# Lecture notes: a minibinder against a sensor hybrid histidine kinase

## The target and its site

The target was the PAS/PAC sensor hybrid histidine kinase from Caballeronia; the chain used here may be just one domain of it. Histidine kinases of this kind help bacteria sense signals and respond to them by passing on phosphoryl groups. The binder was an 87-residue minibinder.

Structures and outcomes alike were worked out by computer from modelled interfaces, not measured at the bench.

Target sequence: MVRVLVVDDEPAIADSLSIILKDAGYEVASAADGRSALAMATEWRPDIILSDLTMPRMGGEELLRRLKRTHALAHVPMIAMSALAPRAGLGFAGFLQKPFSILAMLKLIKKTAS

Starting binder sequence: NNEPYKLILIDEDGVETEALVDKPLGPIKPTEDGKSYYIEVDGKRLEFKTKVNAQVFQIFHDYFYALGIKEDREYKVLNIKIIYKKV

Folding the sequences together gives this model.
């Protein structure tokens, strides 16, 4: 079962996406910021990270940078959720521009996990 | 999936609204006074005190409208409850 880590500082959105992803057949964990996400990723070893870019304390761009510097996590693909495209060359595996359709999200996760 | 299903929303105040869903949702719009948000469904306004509550509803609806309801479902997130029933 593919493991998806959902990172969003709005608890209701993270919970809702988690419920949808579980219904779609994924194993899901969530974190409220980049620091918590990095800790969870280290412990739980997700197959994919779906992360908002704008979060307090540690945003999604810094999270990506930290993941890439961590040997066990450097190859975990990370999909960005943002109103604006992330800066070029950062190495996100994909990007969902807000507002995005849930089907587009599911298709991108499936593509990225395969 | 285009098969209709029954939606029951219990809002932040406990007020129940029932709608038949057979078309895609309209967009999230602010109310005329700017204090709340709404989504139109089945000729009715589903009103939410916060944009986050409207977004939560839209996430669930977008997913279930696309895939259809195979069995009754119930979700509670924040202070709203969303119930889907196969007709």
């Amino acid at each position: 079962m593919v493991r998806v880590l959902v990172v969003d500082d709005e608890p209701a959105i993270a919970d809702s996406l988690s419920i949808i992803l579980k219904d779609a057949g994924y194993e899901v964990a969530s974190a409220a910021d980049g620091r918590s996400a990095l800790a969870m990723a280290t412990e739980w070893r997700p197959d994919i990270i779906l992360s908002d870019l704008t979060m307090p304390r540690m945003g999604g761009e810094e999270l990506l940078r930290r993941l890439k510097r961590t040997h066990a996590l450097a190859h975990v693909p990370m999909i960005a959720m943002s109103a604006l495209a992330p800066r070029a060359g950062l190495g996100f595996a994909g990007f969902l521009q807000k507002p995005f359709s849930i089907l587009a999200m599911l298709k991108l996760i499936k593509k990225t996990a395969s | 999936n285009n098969e209709p299903y029954k939606l029951i929303l219990i809002d932040e105040d406990g007020v129940e609204t029932e709608a038949l869903v057979d078309k895609p949702l309209g967009p999230i719009k602010p109310t005329e006074d700017g204090k709340s948000y709404y989504i139109e469904v089945d000729g009715k306004r589903l009103e939410f005190k916060t944009k986050v509550n409207a977004q939560v509803f839209q996430i669930f609806h977008d997913y279930f409208y696309a895939l259809g309801i195979k069995e009754d479902r119930e979700y509670k997130v924040l202070n709203i409850k969303i119930i889907y029933k196969k007709v």

The site combined two stretches of the target. One ran from Glu10 to Ala24, mostly helical, and offered greasy Ile13, Ile19 and Ile20 beside polar Ser16 and acidic Asp23. The other ran from Pro99 to Leu106, where Ile102, Leu103 and Leu106 added more greasy surface.

The starting binder met this site mainly with helix 1. Its Ile59, Phe60 and Tyr63 covered the greasy patches, and its Asp62 bonded to the target's backbone at Ile102. Strand 5 added Arg73, in a salt bridge with the target's Asp23, and Tyr75, against the target's Ile19.

Each candidate below was compared with the best design so far, called the reference.

## Strand 3 and the middle of helix 1

In silico, I39L should raise affinity for the target. This substitution on the binder's strand 3 exchanged one greasy side chain for another of the same size. Neither Ile39 nor Leu39 had a steady contact with the target, so the contacts did not explain the gain. The candidate became the new reference.

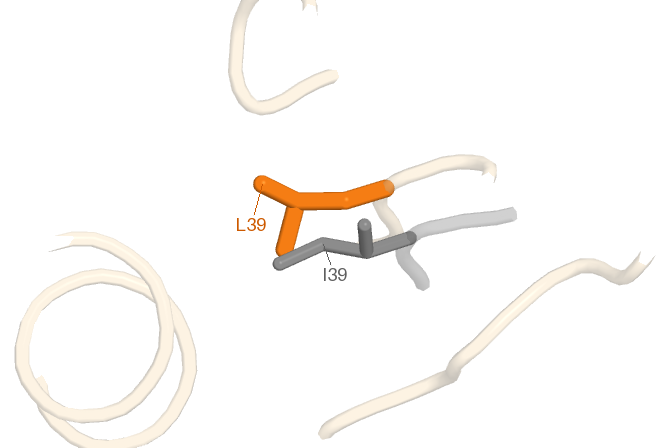
Close-up of I39L, with the old side chain in gray and the new one in orange; target residues would be blue, but none is close enough to be drawn. Here and below, any dashes link polar atoms that lie close in one sampled model; the text counts only contacts that most of the models share.

Predicted affinity for the target after D62K: greatly reduced. In the reference, the side chain of Asp62 on helix 1 hydrogen-bonded to the target's backbone at Ile102 and rested against Ser101 and Ile102. Lys62 made only slight contact with the target's Phe100 and Ile102. Losing that bond probably accounted for much of the drop. The reference stayed as it was.

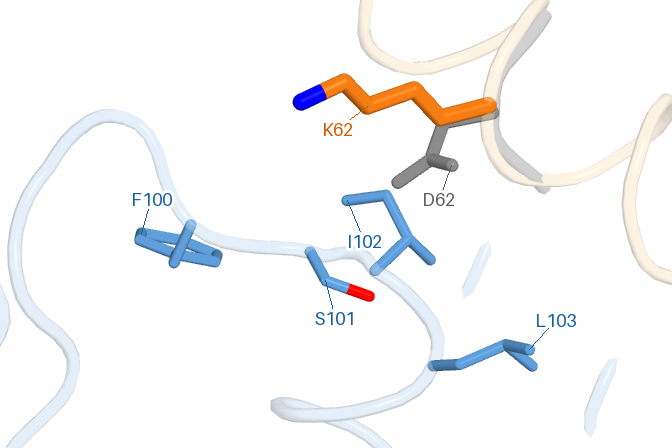
Close-up of D62K near the target's Phe100, Ser101, Ile102 and Leu103.

Record for D62Y with Y63W. Predicted outcome: a large loss of affinity. In the reference, Asp62 held the target's Ile102, while its neighbour Tyr63 packed against Ile20, Asp23, Ile102 and Leu106 and hydrogen-bonded to Asp23. The model found no reliable placement for the doubly changed binder, so its new contacts could not be read. Tyr62 lacked the acid's charge and Trp63 lacked tyrosine's hydroxyl, but the pair did not show which change mattered more. The reference was kept.

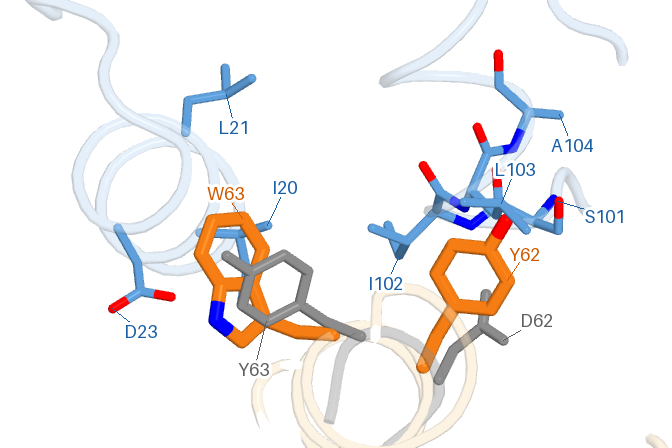
Close-up of D62Y and Y63W, laid onto the earlier design's pose, with the target's Ile20, Asp23, Ser101 and Ile102 among the residues drawn.

If Y63L is made, binding to the target is likely to be much poorer. Here position 63 was changed alone. Leucine is greasy but has neither the ring nor the hydroxyl with which Tyr63 had served the target's Ile20, Asp23, Ile102 and Leu106. Again no trustworthy pose emerged, so the loss of those features was only a probable cause. The reference did not change.

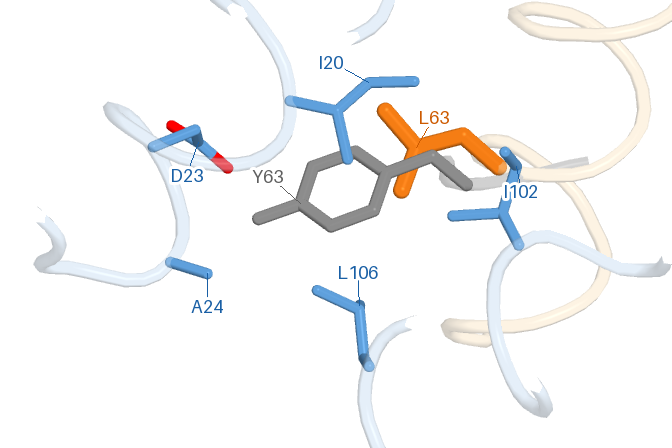
Close-up of Y63L near the target's Ile20, Asp23, Ala24, Ile102 and Leu106.

Benchmarked against the reference, the F60I variant ranked far lower for predicted binding. Phe60 on helix 1 had lain across the target's Ser16, Ile19 and Ile20; Ile60 kept only Ser16. The binder's Asp62 also lost its bond and packing at the target's Ile102. The smaller side chain, without an aromatic ring, probably covered too little of the greasy surface. The reference was retained.

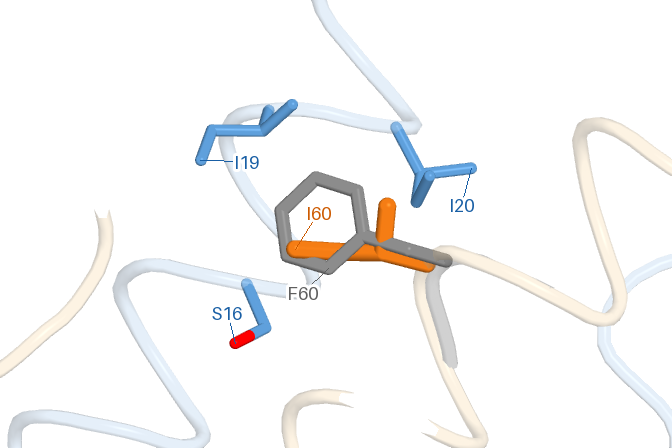
Close-up of F60I near the target's Ser16, Ile19 and Ile20.

## The loop at 78, strand 5 and Tyr63

In silico, L78G should raise affinity for the target by a wide margin. Leu78, in a loop of the binder, had packed against the target's Ala12, whereas Gly78 had no steady contact. The predicted gain therefore came despite a lost contact, and the interface did not explain it. This candidate, carrying Leu39 and Gly78, became the reference.

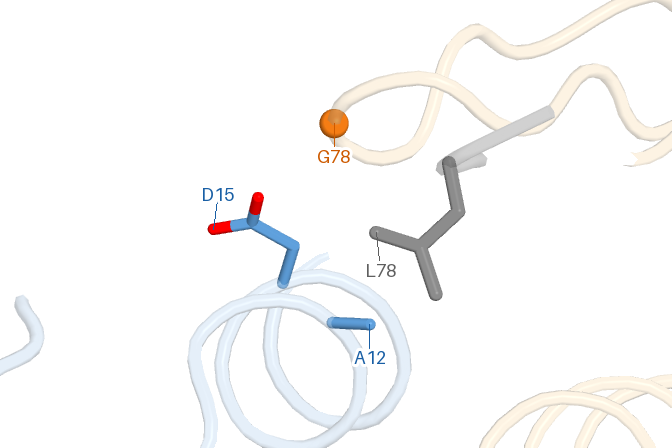
Close-up of L78G near the target's Ala12 and Asp15.

Predicted affinity for the target after R73M: reduced. Arg73 on strand 5 had formed a salt bridge with the target's Asp23, and Met73 touched nothing steadily. Elsewhere, the binder's Ala66 gained packing on the target's Leu103, but Asp62 lost its bond to the backbone of Ile102. Methionine has no charge to offer Asp23, which probably explained part of the loss. The reference stood.

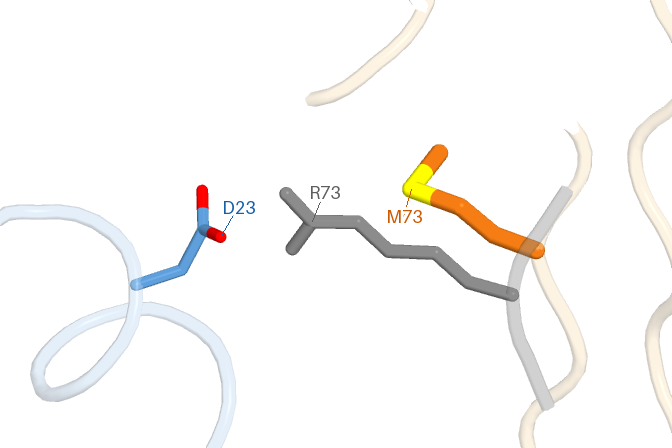
Close-up of R73M near the target's Asp23.

Record for Y63I. Predicted outcome: a large loss of affinity. Ile63 still packed on the target's Ile20 and Ile102, but it lost Leu106 and both the packing and the hydrogen bond at Asp23. Ala66 gained packing on the target's Leu103, while Asp62 lost its backbone bond at Ile102. A greasy side chain alone probably could not satisfy a site that is partly acidic. The substitution was not carried forward.

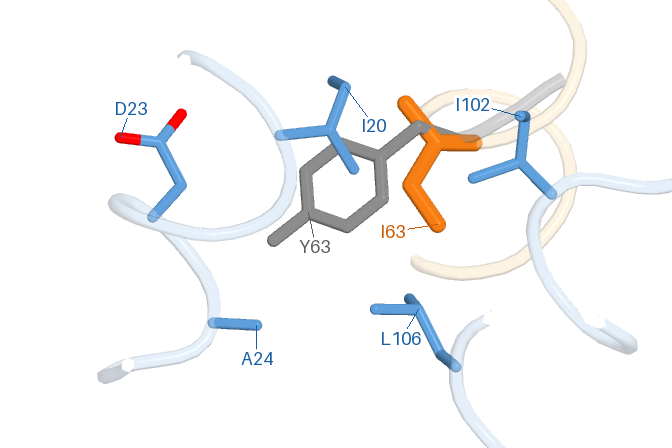
Close-up of Y63I near the target's Ile20, Asp23, Ala24, Ile102 and Leu106.

If K76W is made, binding to the target is likely to be poorer. Lys76 on strand 5 had only brushed the target's Ile19, and Trp76 made no steady contact at all. So little was touched before or after that the contacts offered no clear reason. The reference was unchanged.

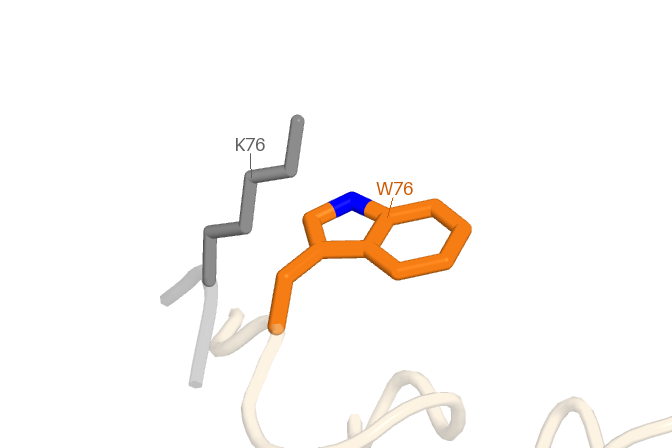
Close-up of K76W, with no target residue close enough to be drawn.

## Along helix 1 and back to strand 3

Benchmarked against the reference, the V56A and A66D variant ranked far lower for predicted binding. Val56 had packed on the target's Ala12; Ala56 packed on Ala12 and Ile13, and its own backbone hydrogen-bonded to Ser16. Ala66 had lightly touched the target's Leu103, and Asp66 had no steady contact. The binder's Phe64 gained packing on Asp23, and the backbone of Gly78 a bond to Asp15. Against that, Ile59 lost the target's Ile13 and Ser16, and Phe60 lost Ile20. This lost greasy packing probably outweighed the gains, though the pair left the blame undivided. The reference remained.

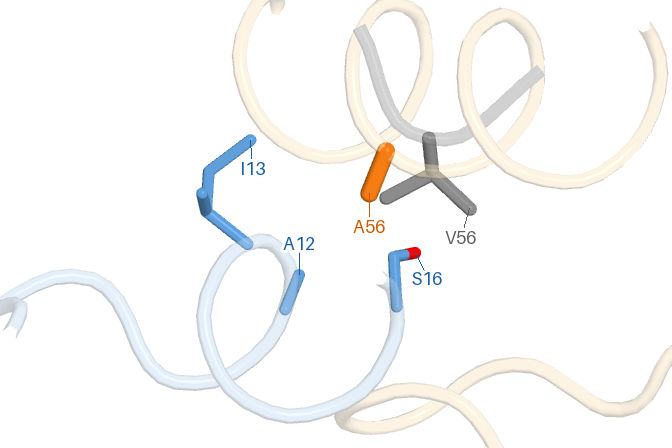
Close-up of V56A near the target's Ala12, Ile13 and Ser16.

In silico, L39I with V52T should lower affinity for the target. The first substitution undid the earlier change on strand 3, again without steady contacts. On helix 1, Val52 had packed on the target's Glu10, and Thr52 kept that contact and added Ile13. The contacts thus did not explain the loss, and the two effects could not be separated. Leu39 and Val52 stayed in the reference.

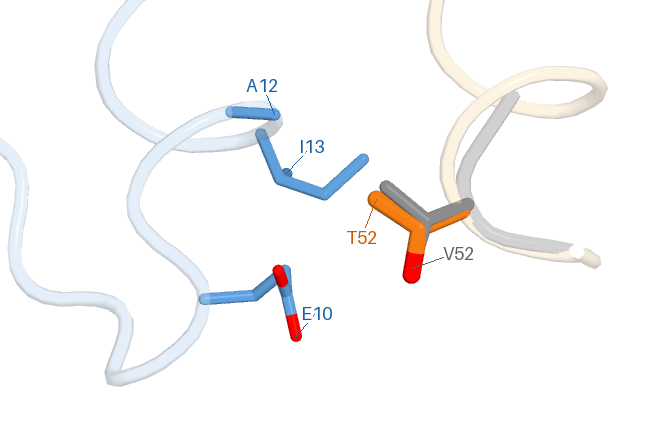
Close-up of V52T near the target's Glu10, Ala12 and Ile13.

Predicted affinity for the target after V56R with R73E: greatly reduced. Val56 had packed on the target's Ala12 and Arg73 had paired with Asp23, but the changed binder had no dependable pose to inspect. Glu73 would have set a negative charge against the negative Asp23, a likely source of trouble, yet Arg56 could not be excluded as a cause. The reference was not replaced.

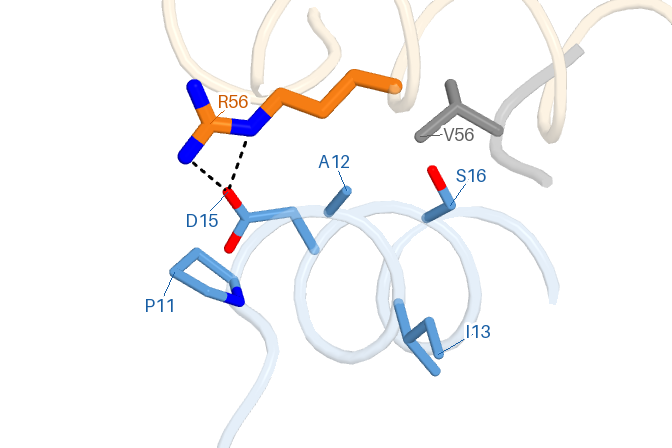
Close-up of V56R near the target's Pro11, Ala12, Ile13, Asp15 and Ser16.

## The aromatic residues of helix 1 and Arg73

Record for F60Y with Y63L. Predicted outcome: a large loss of affinity. Tyr60 packed on the target's Ser16 and hydrogen-bonded to it, but gave up Ile19 and Ile20. Leu63 kept only Ile20. Ala66 gained the target's Leu103, while Ile59 lost Ile13 and Asp62 lost its packing on Ile102. Y63L had already looked very harmful alone, so F60Y could not be judged here. The reference was kept.

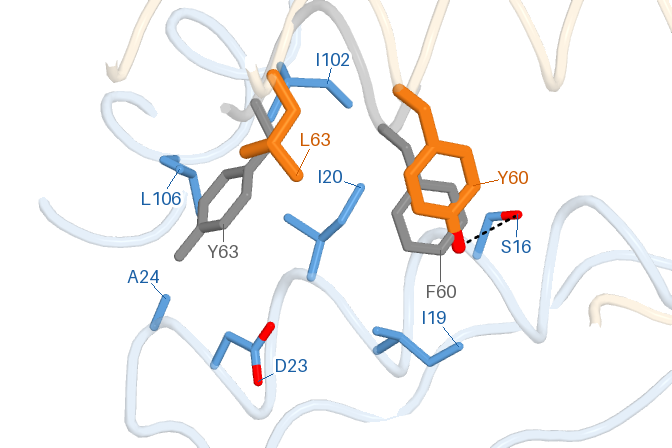
Close-up of F60Y and Y63L, with the target's Ser16, Ile19, Ile20, Asp23 and Ile102 among the residues drawn.

If Y63F is made, binding to the target is likely to be much poorer. Phe63 kept the packing on the target's Ile20, Asp23, Ile102 and Leu106 but lost the hydrogen bond to Asp23. Asp62 also lost its bond to the backbone of Ile102. Since only a hydroxyl had been removed, that polar group was probably important. Tyr63 stayed in the reference.

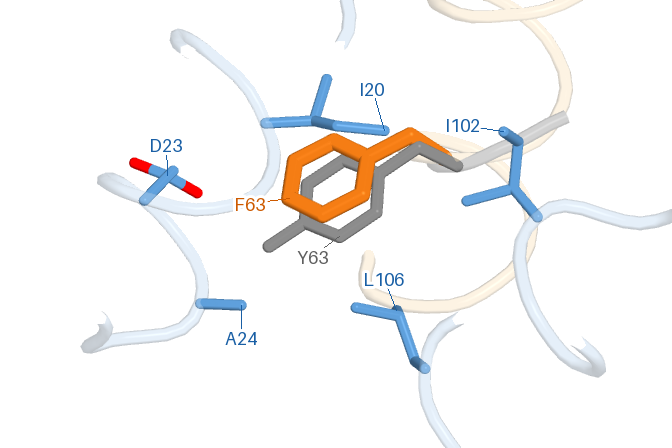
Close-up of Y63F near the target's Ile20, Asp23, Ala24, Ile102 and Leu106.

Benchmarked against the reference, the R73Q variant ranked lower for predicted binding. Gln73 lost the salt bridge to the target's Asp23 and found no steady contact in its place. Ala66 gained packing on Leu103, but Asp62 lost both its bond and its packing at Ile102. Glutamine is polar yet uncharged, so the missing positive charge was a probable cause. Arg73 was retained.

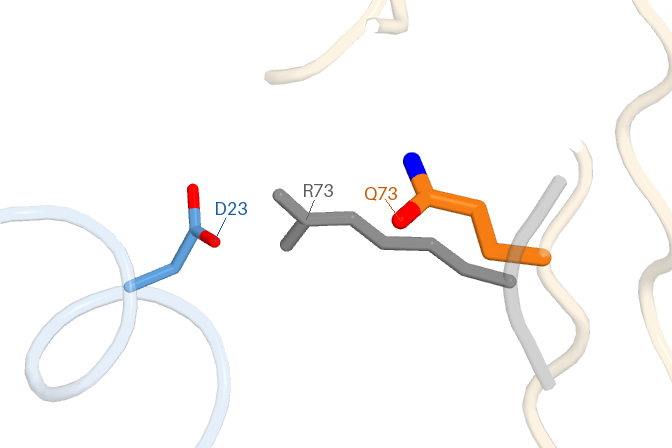
Close-up of R73Q near the target's Asp23.

## The far side of the binder and strand 5

In silico, K76D with K85E should raise affinity for the target. Asp76 brushed the target's Ile19 as lightly as Lys76 had, and position 85 on strand 6 had no steady contact before or after. Nearby, the binder's Tyr75 gained a hydrogen bond to Asp23, while Tyr63 lost its packing on Asp23 and Leu106. These mixed shifts did not settle the reason, nor which substitution helped. Both were carried into the new reference.

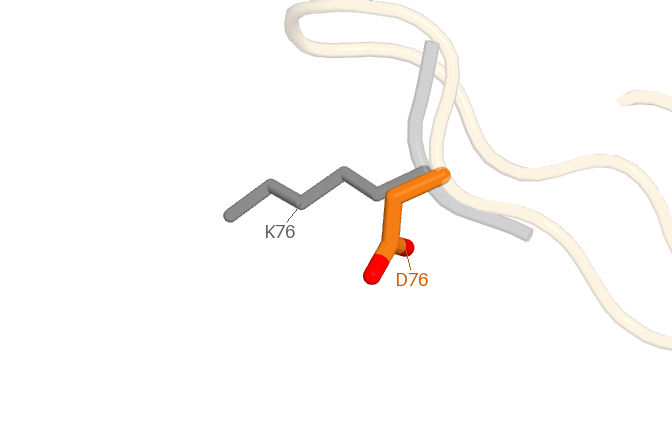
Close-up of K76D, with no target residue close enough to be drawn.

Predicted affinity for the target after Y75H: greatly reduced. Tyr75 on strand 5 had packed on the target's Ile19 and Asp23 and hydrogen-bonded to Asp23; His75 held none of these steadily. Val52 gained Ile13, and Tyr63 regained Asp23 and Leu106. However, Gln55 lost Ile13, Leu67 lost Leu106 and Val77 lost Ala12. The smaller ring, without tyrosine's hydroxyl, was probably a poor substitute. The reference stayed in place.

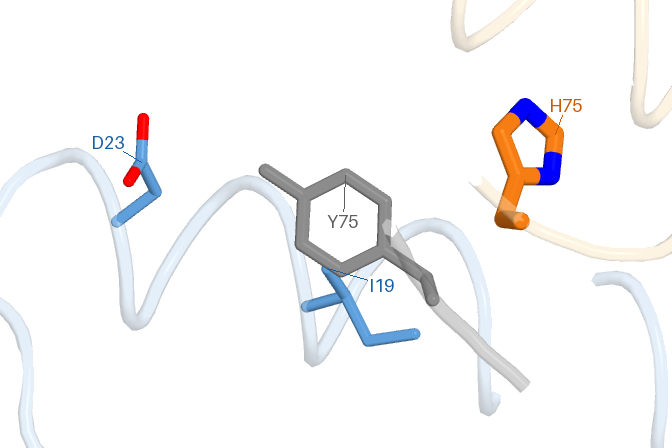
Close-up of Y75H near the target's Ile19 and Asp23.

Record for I59A with V77Y. Predicted outcome: a large loss of affinity. Ile59 on helix 1 had packed on the target's Ile13, Ser16, Leu17 and Ile102, and Val77 on strand 5 had packed on Ala12. No reliable pose was returned for the variant. Alanine is much smaller than isoleucine and probably left greasy surface uncovered, but V77Y may have contributed. The reference was not updated.

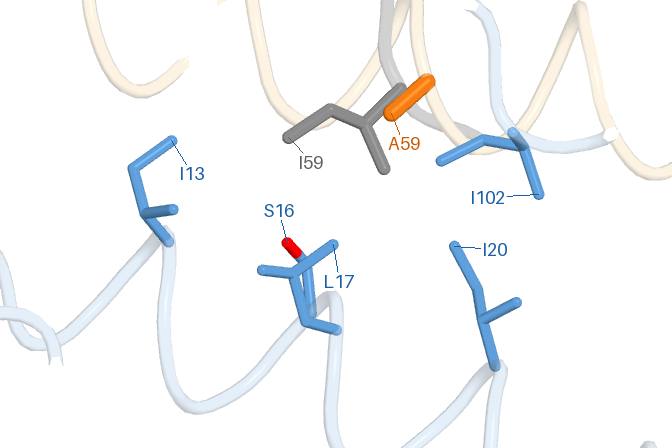
Close-up of I59A near the target's Ile13, Ser16, Leu17, Ile20 and Ile102.

## The best design and what this target wants

The overall best was the candidate that introduced K76D and K85E, which also carried I39L and L78G. It was predicted to bind far better than the starting design, and its modelled interface was a confident one.

Final binder sequence: NNEPYKLILIDEDGVETEALVDKPLGPIKPTEDGKSYYLEVDGKRLEFKTKVNAQVFQIFHDYFYALGIKEDREYDVGNIKIIYEKV

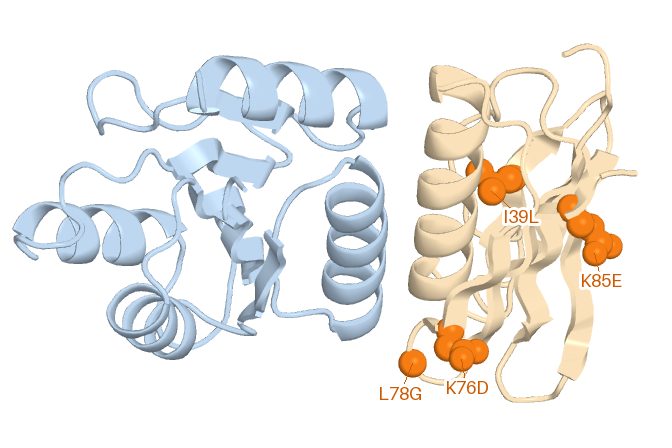
The whole final complex, with the target in pale blue, the binder in pale orange and the side chains that differ from the start as orange spheres.

The predictions favored a greasy helix 1 with polar groups at a few exact places. Position 63 wanted tyrosine: leucine, isoleucine and phenylalanine each looked much worse alone, which suggests that both the ring and the hydroxyl mattered near the target's Asp23. Position 60 favored phenylalanine over isoleucine against Ile19 and Ile20, while tyrosine there was never tested alone. Position 62 favored aspartate over lysine, in keeping with its bond to the target's backbone at Ile102.

On strand 5, position 73 favored arginine, whose positive charge suits Asp23; neutral methionine and glutamine both looked worse. Position 75 favored tyrosine over histidine.

Ile59, Val56 and Val77 filled greasy parts of the interface, but were changed only in pairs, so their separate worth remained open. The same held for Val52.

Away from the main contacts, the predictions favored leucine at 39 and, strongly, glycine at 78, for reasons the contacts did not show. Tryptophan at 76 was disfavored, whereas aspartate there was favored only together with glutamate at 85. On these predictions, a designer would do best to avoid trimming the aromatic residues, stripping their hydroxyls or removing the positive charge that faces Asp23.